# Antibody side chains at the surface of NrdH-redoxin

The target was NrdH-redoxin from Actinomycetota.

Target sequence: MTTGNDDGVVVYWRPGCVFCAALLTRLRFTKLRYTKVNIWKDPEAAAYVRSVADGNETVPTVTVAGEAMVNPSRKRVLEAVATRAPHLLPE

Starting antibody Fv, numbered sequentially along each chain: VH: QITLKESGPTLVKPTQTLTLTCTFSGFSLSTDYLEVSWIRQPPGKALEWLASIDLDGFTYNNPSLKSRLTVTKDTSKNQVVLTMTNMDPVDTATYYCARYEFTPDTPGLMDIWGQGTLVTVSS VL: DIQMTQSPSSLSTSVGDRVTITCRASQDVDFLLAWYQQKPGKAPKLLIYAAKNLASGVASRFSGSGSGTDFTFTISSLQPEDVATYFCQQSFFGVITFGQGTKLEIK

Predicted structure:
């Protein structure tokens, strides 16, 4: 899964990003199904992040059903999932 | 001063269910980025993570044990409870609870541990 | 499932010596690696978190380095009170895995 894919939840991240590590750790506890994309290994993903983050490679950036959020909290991600893609939440 | 303390039975028979309580003070589970984790250590062996619970009540269990483990919390009592079903002699270990913190300033900090409680599983 | 392999499994050396212990992760764990000291009958004591950060109140002779899959823990000058077992621990993705430990003794 790469840039612009609206097939659920996608988390764009990079190595060494403390905010990325924090979000990814806290998302693990929710058992939410999501895809991680390392923008340092995917030039198209990096370009996509720039297109939604005012020209910057700001991470973490999360898309839910194709709608982007720059540096969201776990709460904001779950609210977006509950609204736009509730089938992705586990029971 | 932050403390955690494990309590519960020290002897359990095979097939019984173990219930351990972690009672803590000096912090609140109402703060984001804090978790309580359960870890065990069989005598002379490596530490094994069992499960964690955060303030929103989300839990994550060690996949190898997930069907045996339940973790719950009682925020009003500053307690986290571990339940482990179908105990076996190989589950004999010291059981710890610990506080895990993940903030931008302290990413992955697990510096506060209980003293541990030895649980022996024997007929 | 991420495995953590420590080397060596045991080490006997002299007071004042430099001690080096390595930890290898089976997968990239970024910087989310910690080191613990454990003395018999005691809970683990955190020494290093996030690969290289010294925990509060920990002596400066302890240090850590590395990222990704290969990590190193160093005691610059071994002291008698450092006799213990040392464990690495990863926590990338919220799953916690400990190394098997390195028993450190003084000759």
């Amino acid at each position: 899964m790469t840039t612009g894919n609206d097939d659920g939840v996608v988390v764009y991240w990079r190595p060494g990003c403390v905010f990325c590590a924090a979000l990814l750790t806290r998302l693990r506890f929710t058992k939410l199904r999501y895809t991680k994309v390392n923008i340092w290994k995917d030039p198209e993903a990096a370009a996509y992040v720039r297109s939604v983050a005012d020209g910057n490679e700001t991470v973490p950036t999360v898309t839910v059903a194709g709608e982007a959020m720059v540096n969201p909290s776990r709460k904001r991600v779950l609210e977006a999932v509950a609204t736009r893609a509730p089938h992705l939440l586990p029971e | 001063q932050i403390t955690l303390k494990e309590s519960g039975p020290t002897l359990v028979k095979p097939t019984q269910t173990l219930t351990l309580t972690c009672t803590f003070s000096g912090f609140s589970l109402s703060t984001d980025y804090l978790e309580v984790s359960w870890i065990r250590q069989p005598p002379g062996k490596a530490l094994e993570w069992l499960a964690s619970i955060d303030l929103d009540g989300f839990t994550y269990n060690n996949p190898s044990l997930k069907s045996r483990l339940t973790v719950t919390k009682d925020t009003s009592k500053n307690q986290v409870v571990l339940t482990m079903t179908n105990m076996d002699p190989v589950d004999t270990a010291t059981y710890y609870c610990a506080r895990y913190e993940f903030t931008p300033d302290t990413p992955g900090l697990m510096d506060i541990w209980g003293q541990g409680t030895l649980v022996t599983v024997s007929s | 499932d991420i495995q953590m392999t420590q080397s060596p499994s045991s080490l006997s050396t002299s007071v004042g010596d430099r001690v080096t212990i390595t930890c290898r992760a089976s997968q990239d764990v970024d910087f989310l690696l910690a080191w613990y000291q454990q003395k018999p009958g005691k809970a683990p004591k955190l020494l290093i978190y996030a690969a290289k950060n010294l925990a509060s109140g920990v002596a400066s002779r302890f240090s850590g380095s590395g990222s990704g899959t290969d990590f190193t823990f160093t005691i610059s000058s071994l002291q008698p009170e450092d006799v213990a077992t040392y464990f690495c621990q990863q926590s990338f993705f919220g799953v916690i895995t400990f190394g098997q430990g390195t028993k450190l003794e003084i000759k």

All structures and binding effects described here were computed predictions, which only experiments could confirm.

## CDR-L1, CDR-L3 and CDR-H2

In trial 1, light-chain F31->I in CDR-L1 scored below the starting design, which remained the baseline. The phenyl ring had rested against target G16, V18 and A21, whereas the isoleucine variant could not be placed reliably. A shorter, branched side chain may have covered this patch less well.

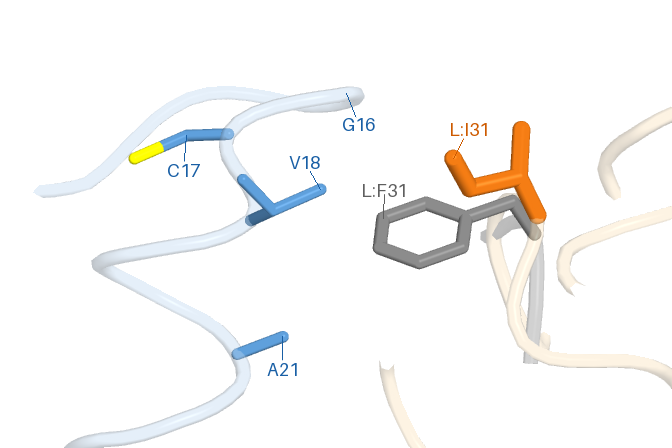
Light-chain F31->I is shown with the old side chain in gray, the new one in orange and target G16, C17, V18 and A21 in blue. Only one of the repeated predictions is pictured each time, with dashes for its possible hydrogen bonds; the text counts only contacts that most of the models share.

Trial 2 combined heavy-chain L55->Y in CDR-H2 with light-chain F93->D in CDR-L3, and the result was more likely to bind, by the model. Light-chain F93 had leaned against target K36, and aspartate now formed a salt bridge with that lysine. Heavy-chain L55 had lacked a stable partner, and tyrosine only grazed target R26 and R74. Elsewhere, heavy-chain F102 gained a backbone hydrogen bond to target R26. The charge pair was a plausible cause, but neither change was tested alone. Both entered the baseline.

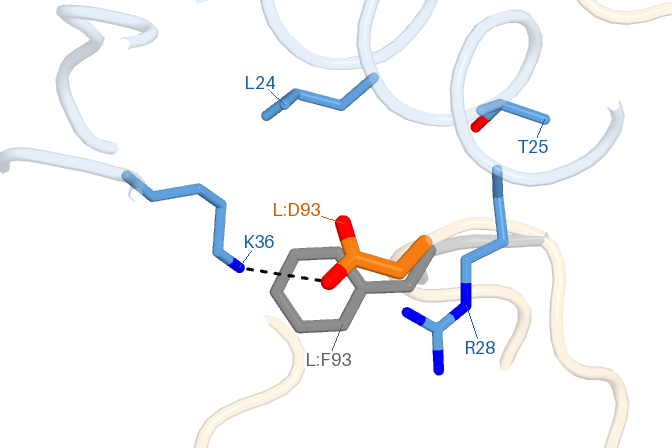
Light-chain F93->D is shown with target L24, T25, R28 and K36.

Trial 3, light-chain F92->W in CDR-L3, scored about level with the baseline and was not kept. Phenylalanine had only brushed target K36, while the larger indole reached target W13. However, heavy-chain Y60 lost its hydrogen bond to target R28, which may have offset the gain.

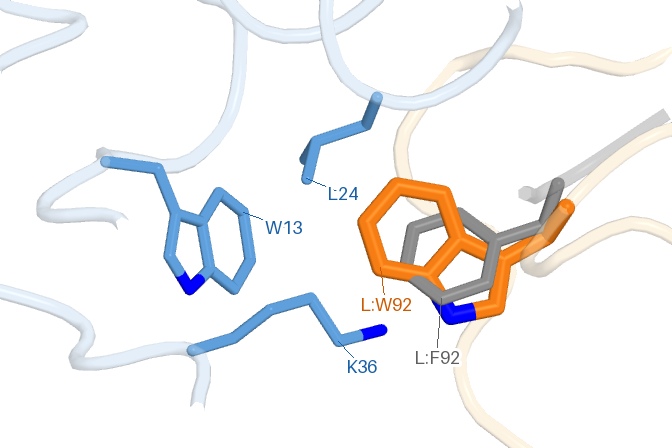
Light-chain F92->W appears with target W13, L24 and K36.

Light-chain F92->D, in trial 4, was far inferior by the score. The old ring's slight contact with target K36 gave way to a complex with no dependable arrangement. So small a contact did not explain so large a loss, though a charged group may have been costly where aromatic rings were tolerated.

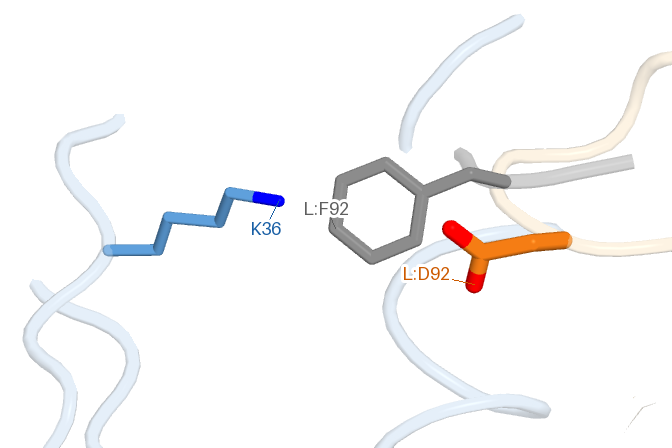
Light-chain F92->D is drawn with target K36.

Trial 5 paired heavy-chain F58->H and Y60->W in CDR-H2, and scored far below the baseline. Heavy-chain F58 had lain against target F29, T30, R74 and L78, while heavy-chain Y60 had contacted target F29 and hydrogen-bonded to target R28. The variant had no reliable binding position. Histidine's polarity, tryptophan's bulk or both could have disrupted this cluster.

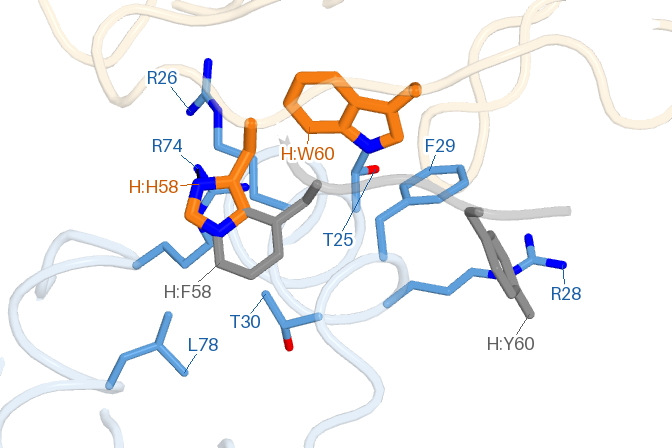
Heavy-chain F58->H and Y60->W are shown with target residues including R28, F29, T30, R74 and L78.

In trial 6, light-chain F31->M made the antibody less likely to bind, by the model. Phenylalanine had spanned target G16, C17, V18 and A21, of which methionine retained only V18. Together with the isoleucine result, this suggested that the patch needed a broad, flat ring as well as hydrophobicity.

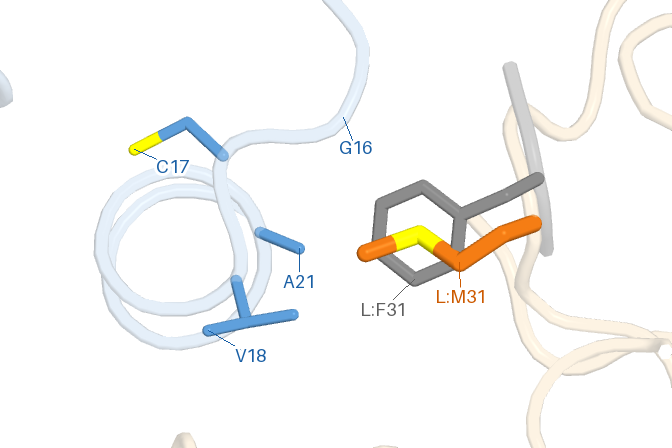
Light-chain F31->M appears with target G16, C17, V18 and A21.

## CDR-L3 around target R28 and W13

Trial 7, light-chain V95->P, was superior by the score and became the baseline. Valine had scarcely reached target R28, and proline had no consistent target contact, so the benefit appeared indirect. Light-chain F92 now met target W13 and L24, and light-chain G94 formed a backbone hydrogen bond to target R28, although some heavy-chain contacts were lost. Proline restricts the backbone and may have held the loop in a shape that suited its neighbors.

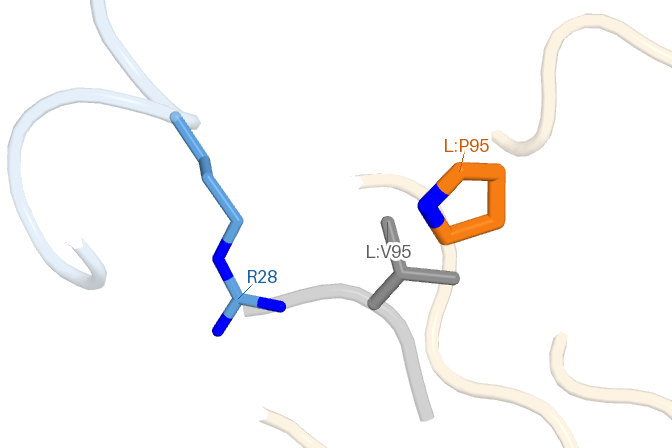
Light-chain V95->P is shown with target R28.

With light-chain S91->F, trial 8 scored below the baseline. Phenylalanine preserved serine's backbone hydrogen bond to target R28 and added packing against target T25 and R28, but light-chain F92 lost contact with target L24. The added bulk may have displaced this neighbor, at a cost that the new contacts did not repay.

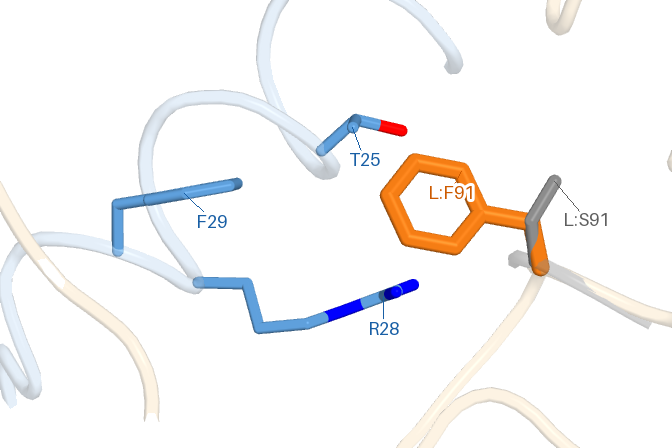
Light-chain S91->F is drawn with target T25, R28 and F29.

Trial 9 joined heavy-chain D54->L in CDR-H2 to light-chain S91->W, leaving the design far less likely to bind, by the model. Leucine gave up aspartate's salt bridge to target R74 and its contact with target F29. Tryptophan pressed against target R28 without the backbone hydrogen bond that serine had made, and light-chain F92 again lost target L24. Either change could have contributed.

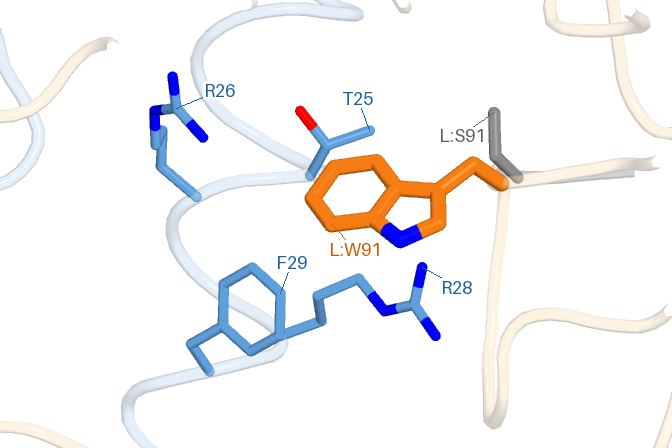
Light-chain S91->W appears with target T25, R26, R28 and F29.

Trial 10 repeated light-chain F92->W, which scored above the baseline and was carried forward. Tryptophan kept phenylalanine's contacts with target W13 and L24 and extended to A21. Contacts around target F29 also shifted, with heavy-chain W49 and P63 replacing E35, S52 and D54. The only sequence difference from trial 3 was light-chain P95, suggesting that the larger ring helped once proline had shaped the loop.

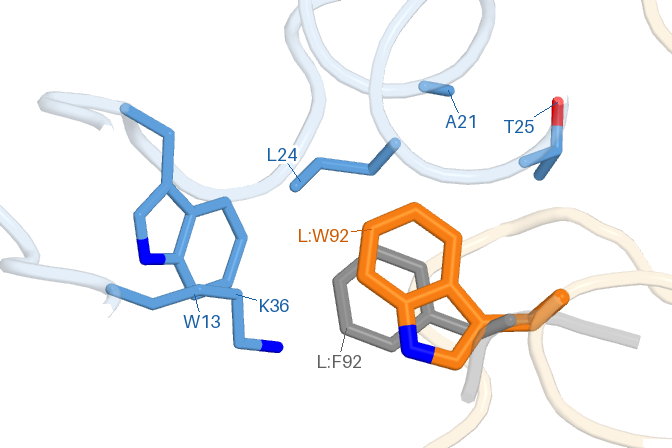
Light-chain F92->W is shown with target W13, A21, L24, T25 and K36.

## The target's G16 loop and the R74 patch

In trial 11, light-chain F31->I and W92->Y together were far inferior by the score. The original rings had covered adjoining surfaces, target G16 to V18 for phenylalanine and target W13 and L24 for tryptophan, with both touching target A21. The variant yielded no trustworthy complex. Isoleucine had already been unfavorable alone, but tyrosine's share could not be separated.

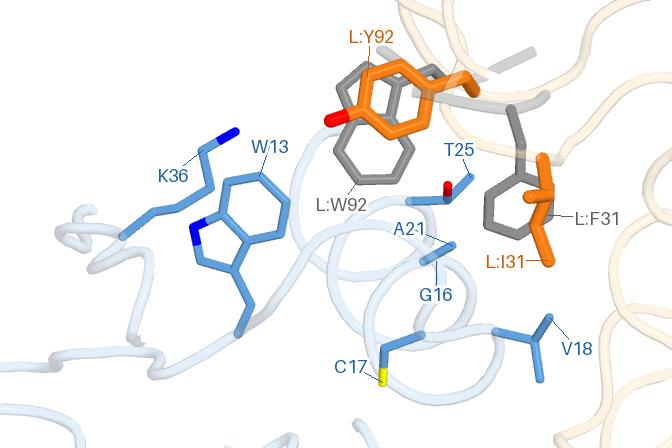
Light-chain F31->I and W92->Y appear with target residues including W13, G16, V18 and A21.

Light-chain D30->K in CDR-L1, the change in trial 12, scored far below the baseline. Aspartate had sat against target P15 and hydrogen-bonded to the backbone of target G16. With lysine, the antibody's placement became uncertain. Its longer, positively charged side chain cannot accept a hydrogen bond, which probably made it a poor substitute.

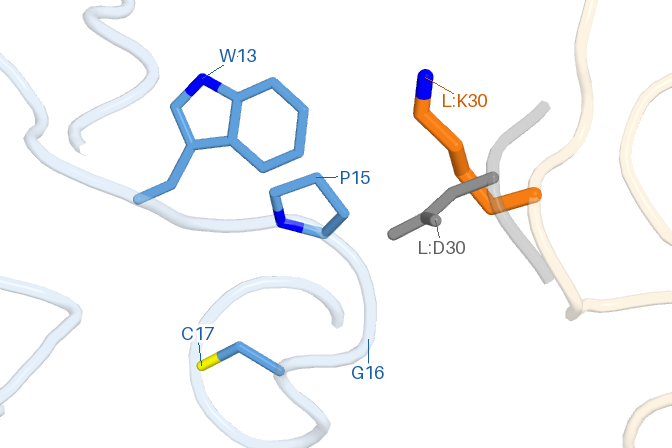
Light-chain D30->K is drawn with target W13, P15, G16 and C17.

Trial 13 introduced heavy-chain D54->N, and the design was less likely to bind, by the model. The salt bridge to target R74 dwindled to a marginal contact, and new backbone hydrogen bonds elsewhere did not compensate. Because asparagine is close to aspartate in size but neutral, the comparison pointed to the negative charge as the useful feature.

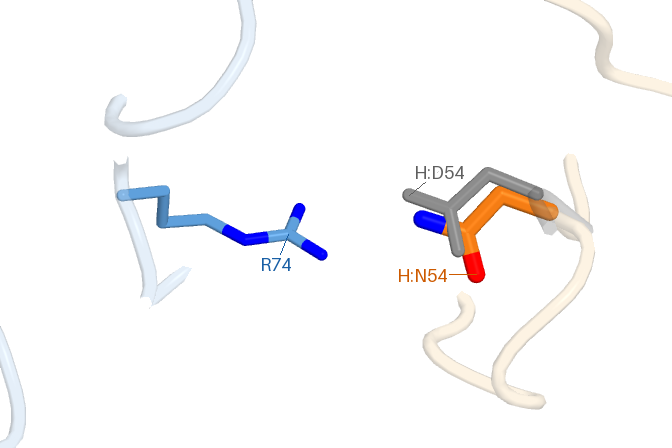
Heavy-chain D54->N is shown with target R74.

Heavy-chain F58->V and light-chain P95->L, combined in trial 14, were far inferior by the score. Valine retained target F29 but lost the ring's contacts with target T30 and R74. Leucine settled against target F29, which proline had only skimmed, while heavy-chain W49 and P63 lost contact with it. Reduced aromatic coverage and a looser loop were both possible causes.

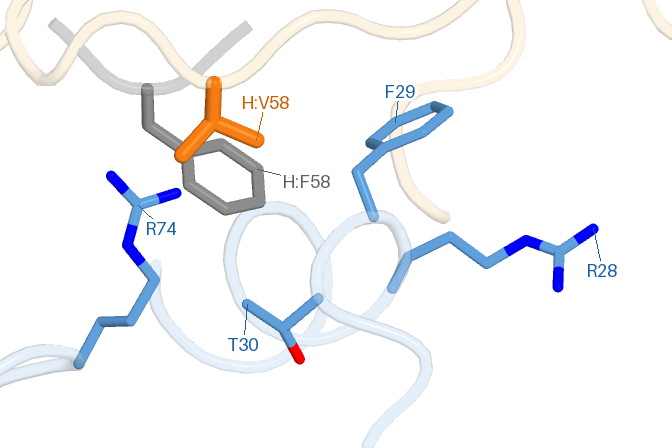
Heavy-chain F58->V appears with target R28, F29, T30 and R74.

In trial 15, light-chain D30->Y scored below the baseline. Tyrosine kept the contact with target P15 and reached W13, but gave up the hydrogen bond to target G16. Neighboring light-chain F31 also lost target C17. The extra aromatic surface apparently did not replace the polar interaction.

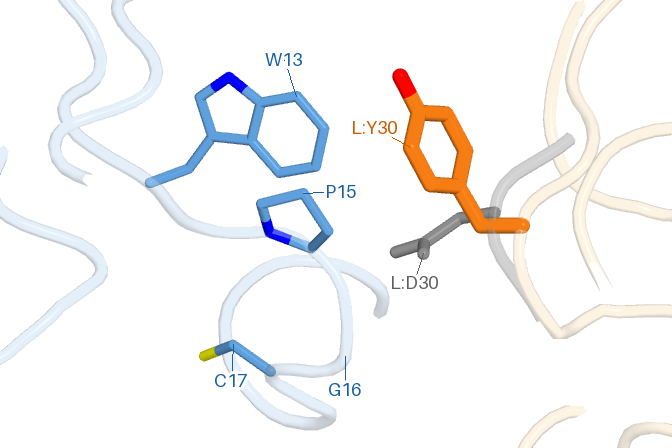
Light-chain D30->Y is shown with target W13, P15, G16 and C17.

Trial 16, light-chain D30->E, left the design about as likely to bind, by the model, and aspartate stayed in the baseline. Glutamate touched target W13 and P15, as tyrosine had, but preserved the hydrogen bond to target G16. Across the variants at this position, a carboxylate seemed to matter more than exact length.

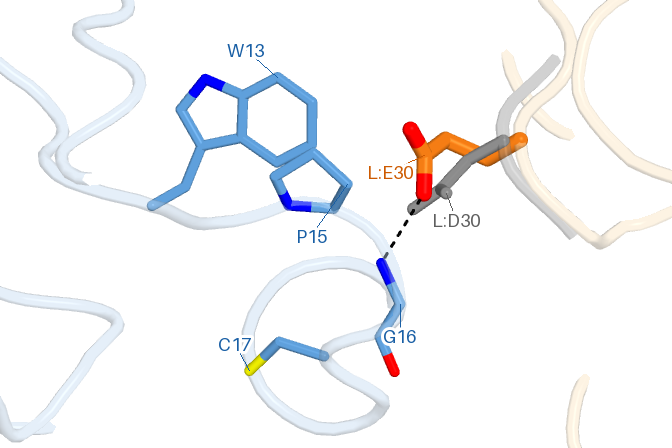
Light-chain D30->E is drawn with target W13, P15, G16 and C17.

Trial 17 combined light-chain F31->M and L32->H, and scored far below the baseline. Phenylalanine had covered target G16, C17, V18 and A21, with leucine lightly touching target A21 and T25. No convincing arrangement emerged for the variant. Methionine alone had been less damaging on an earlier baseline, so polar histidine may have added to the loss.

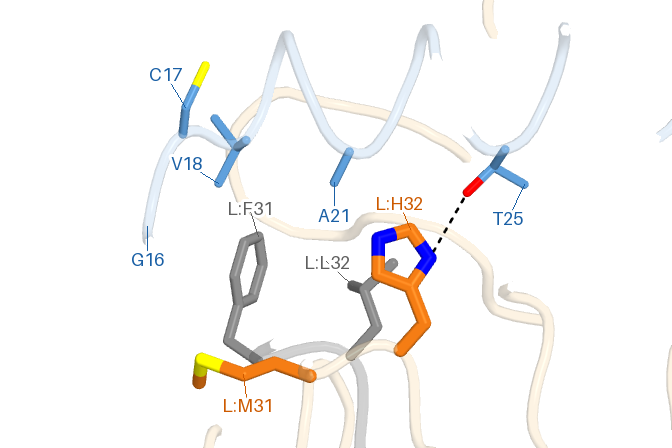
Light-chain F31->M and L32->H appear with target G16, C17, V18, A21 and T25.

## The whole interface

The best design overall came from trial 10 and carried heavy-chain L55->Y with light-chain F92->W, F93->D and V95->P. It scored far above the starting design, and its interface was predicted with confidence.

Final sequence: VH: QITLKESGPTLVKPTQTLTLTCTFSGFSLSTDYLEVSWIRQPPGKALEWLASIDYDGFTYNNPSLKSRLTVTKDTSKNQVVLTMTNMDPVDTATYYCARYEFTPDTPGLMDIWGQGTLVTVSS VL: DIQMTQSPSSLSTSVGDRVTITCRASQDVDFLLAWYQQKPGKAPKLLIYAAKNLASGVASRFSGSGSGTDFTFTISSLQPEDVATYFCQQSWDGPITFGQGTKLEIK

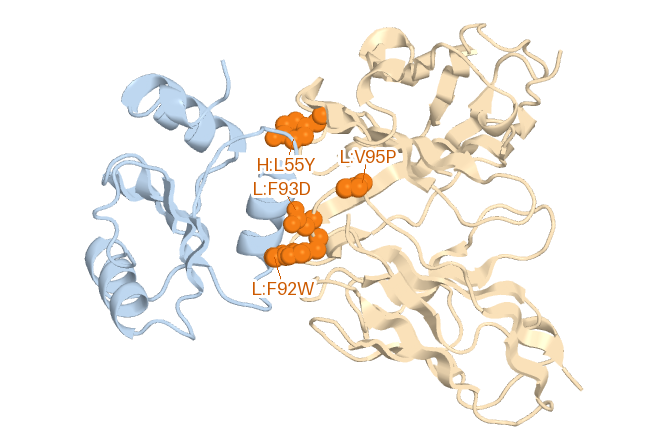
The final complex is shown with the target in pale blue, the antibody in pale orange and the side chains that differ from the start as orange spheres.

The predictions favored aromatic rings on the target's nonpolar patches: light-chain F31 across target G16 to V18 and A21, and light-chain W92 against target W13, A21 and L24, apparently supported by light-chain P95. Heavy-chain F58 and Y60 covered target F29, although they were changed only in paired trials. In CDR-H3, heavy-chain F102, P104 and P107 contacted the target helix from V18 to A22 but were never varied.

Acidic side chains were favored at the polar sites. Heavy-chain D54 paired with target R74, alongside the untested heavy-chain D56, and either aspartate or glutamate at light-chain 30 engaged the target G16 backbone. Light-chain D93 and heavy-chain Y55 were supported only as a pair, and the salt bridge to target K36 was not among the final contacts.

The predictions argued against neutralizing heavy-chain D54, placing lysine or tyrosine at light-chain 30, exchanging light-chain F31 for a nonaromatic side chain, putting a large ring at light-chain S91 or introducing aspartate at light-chain 92.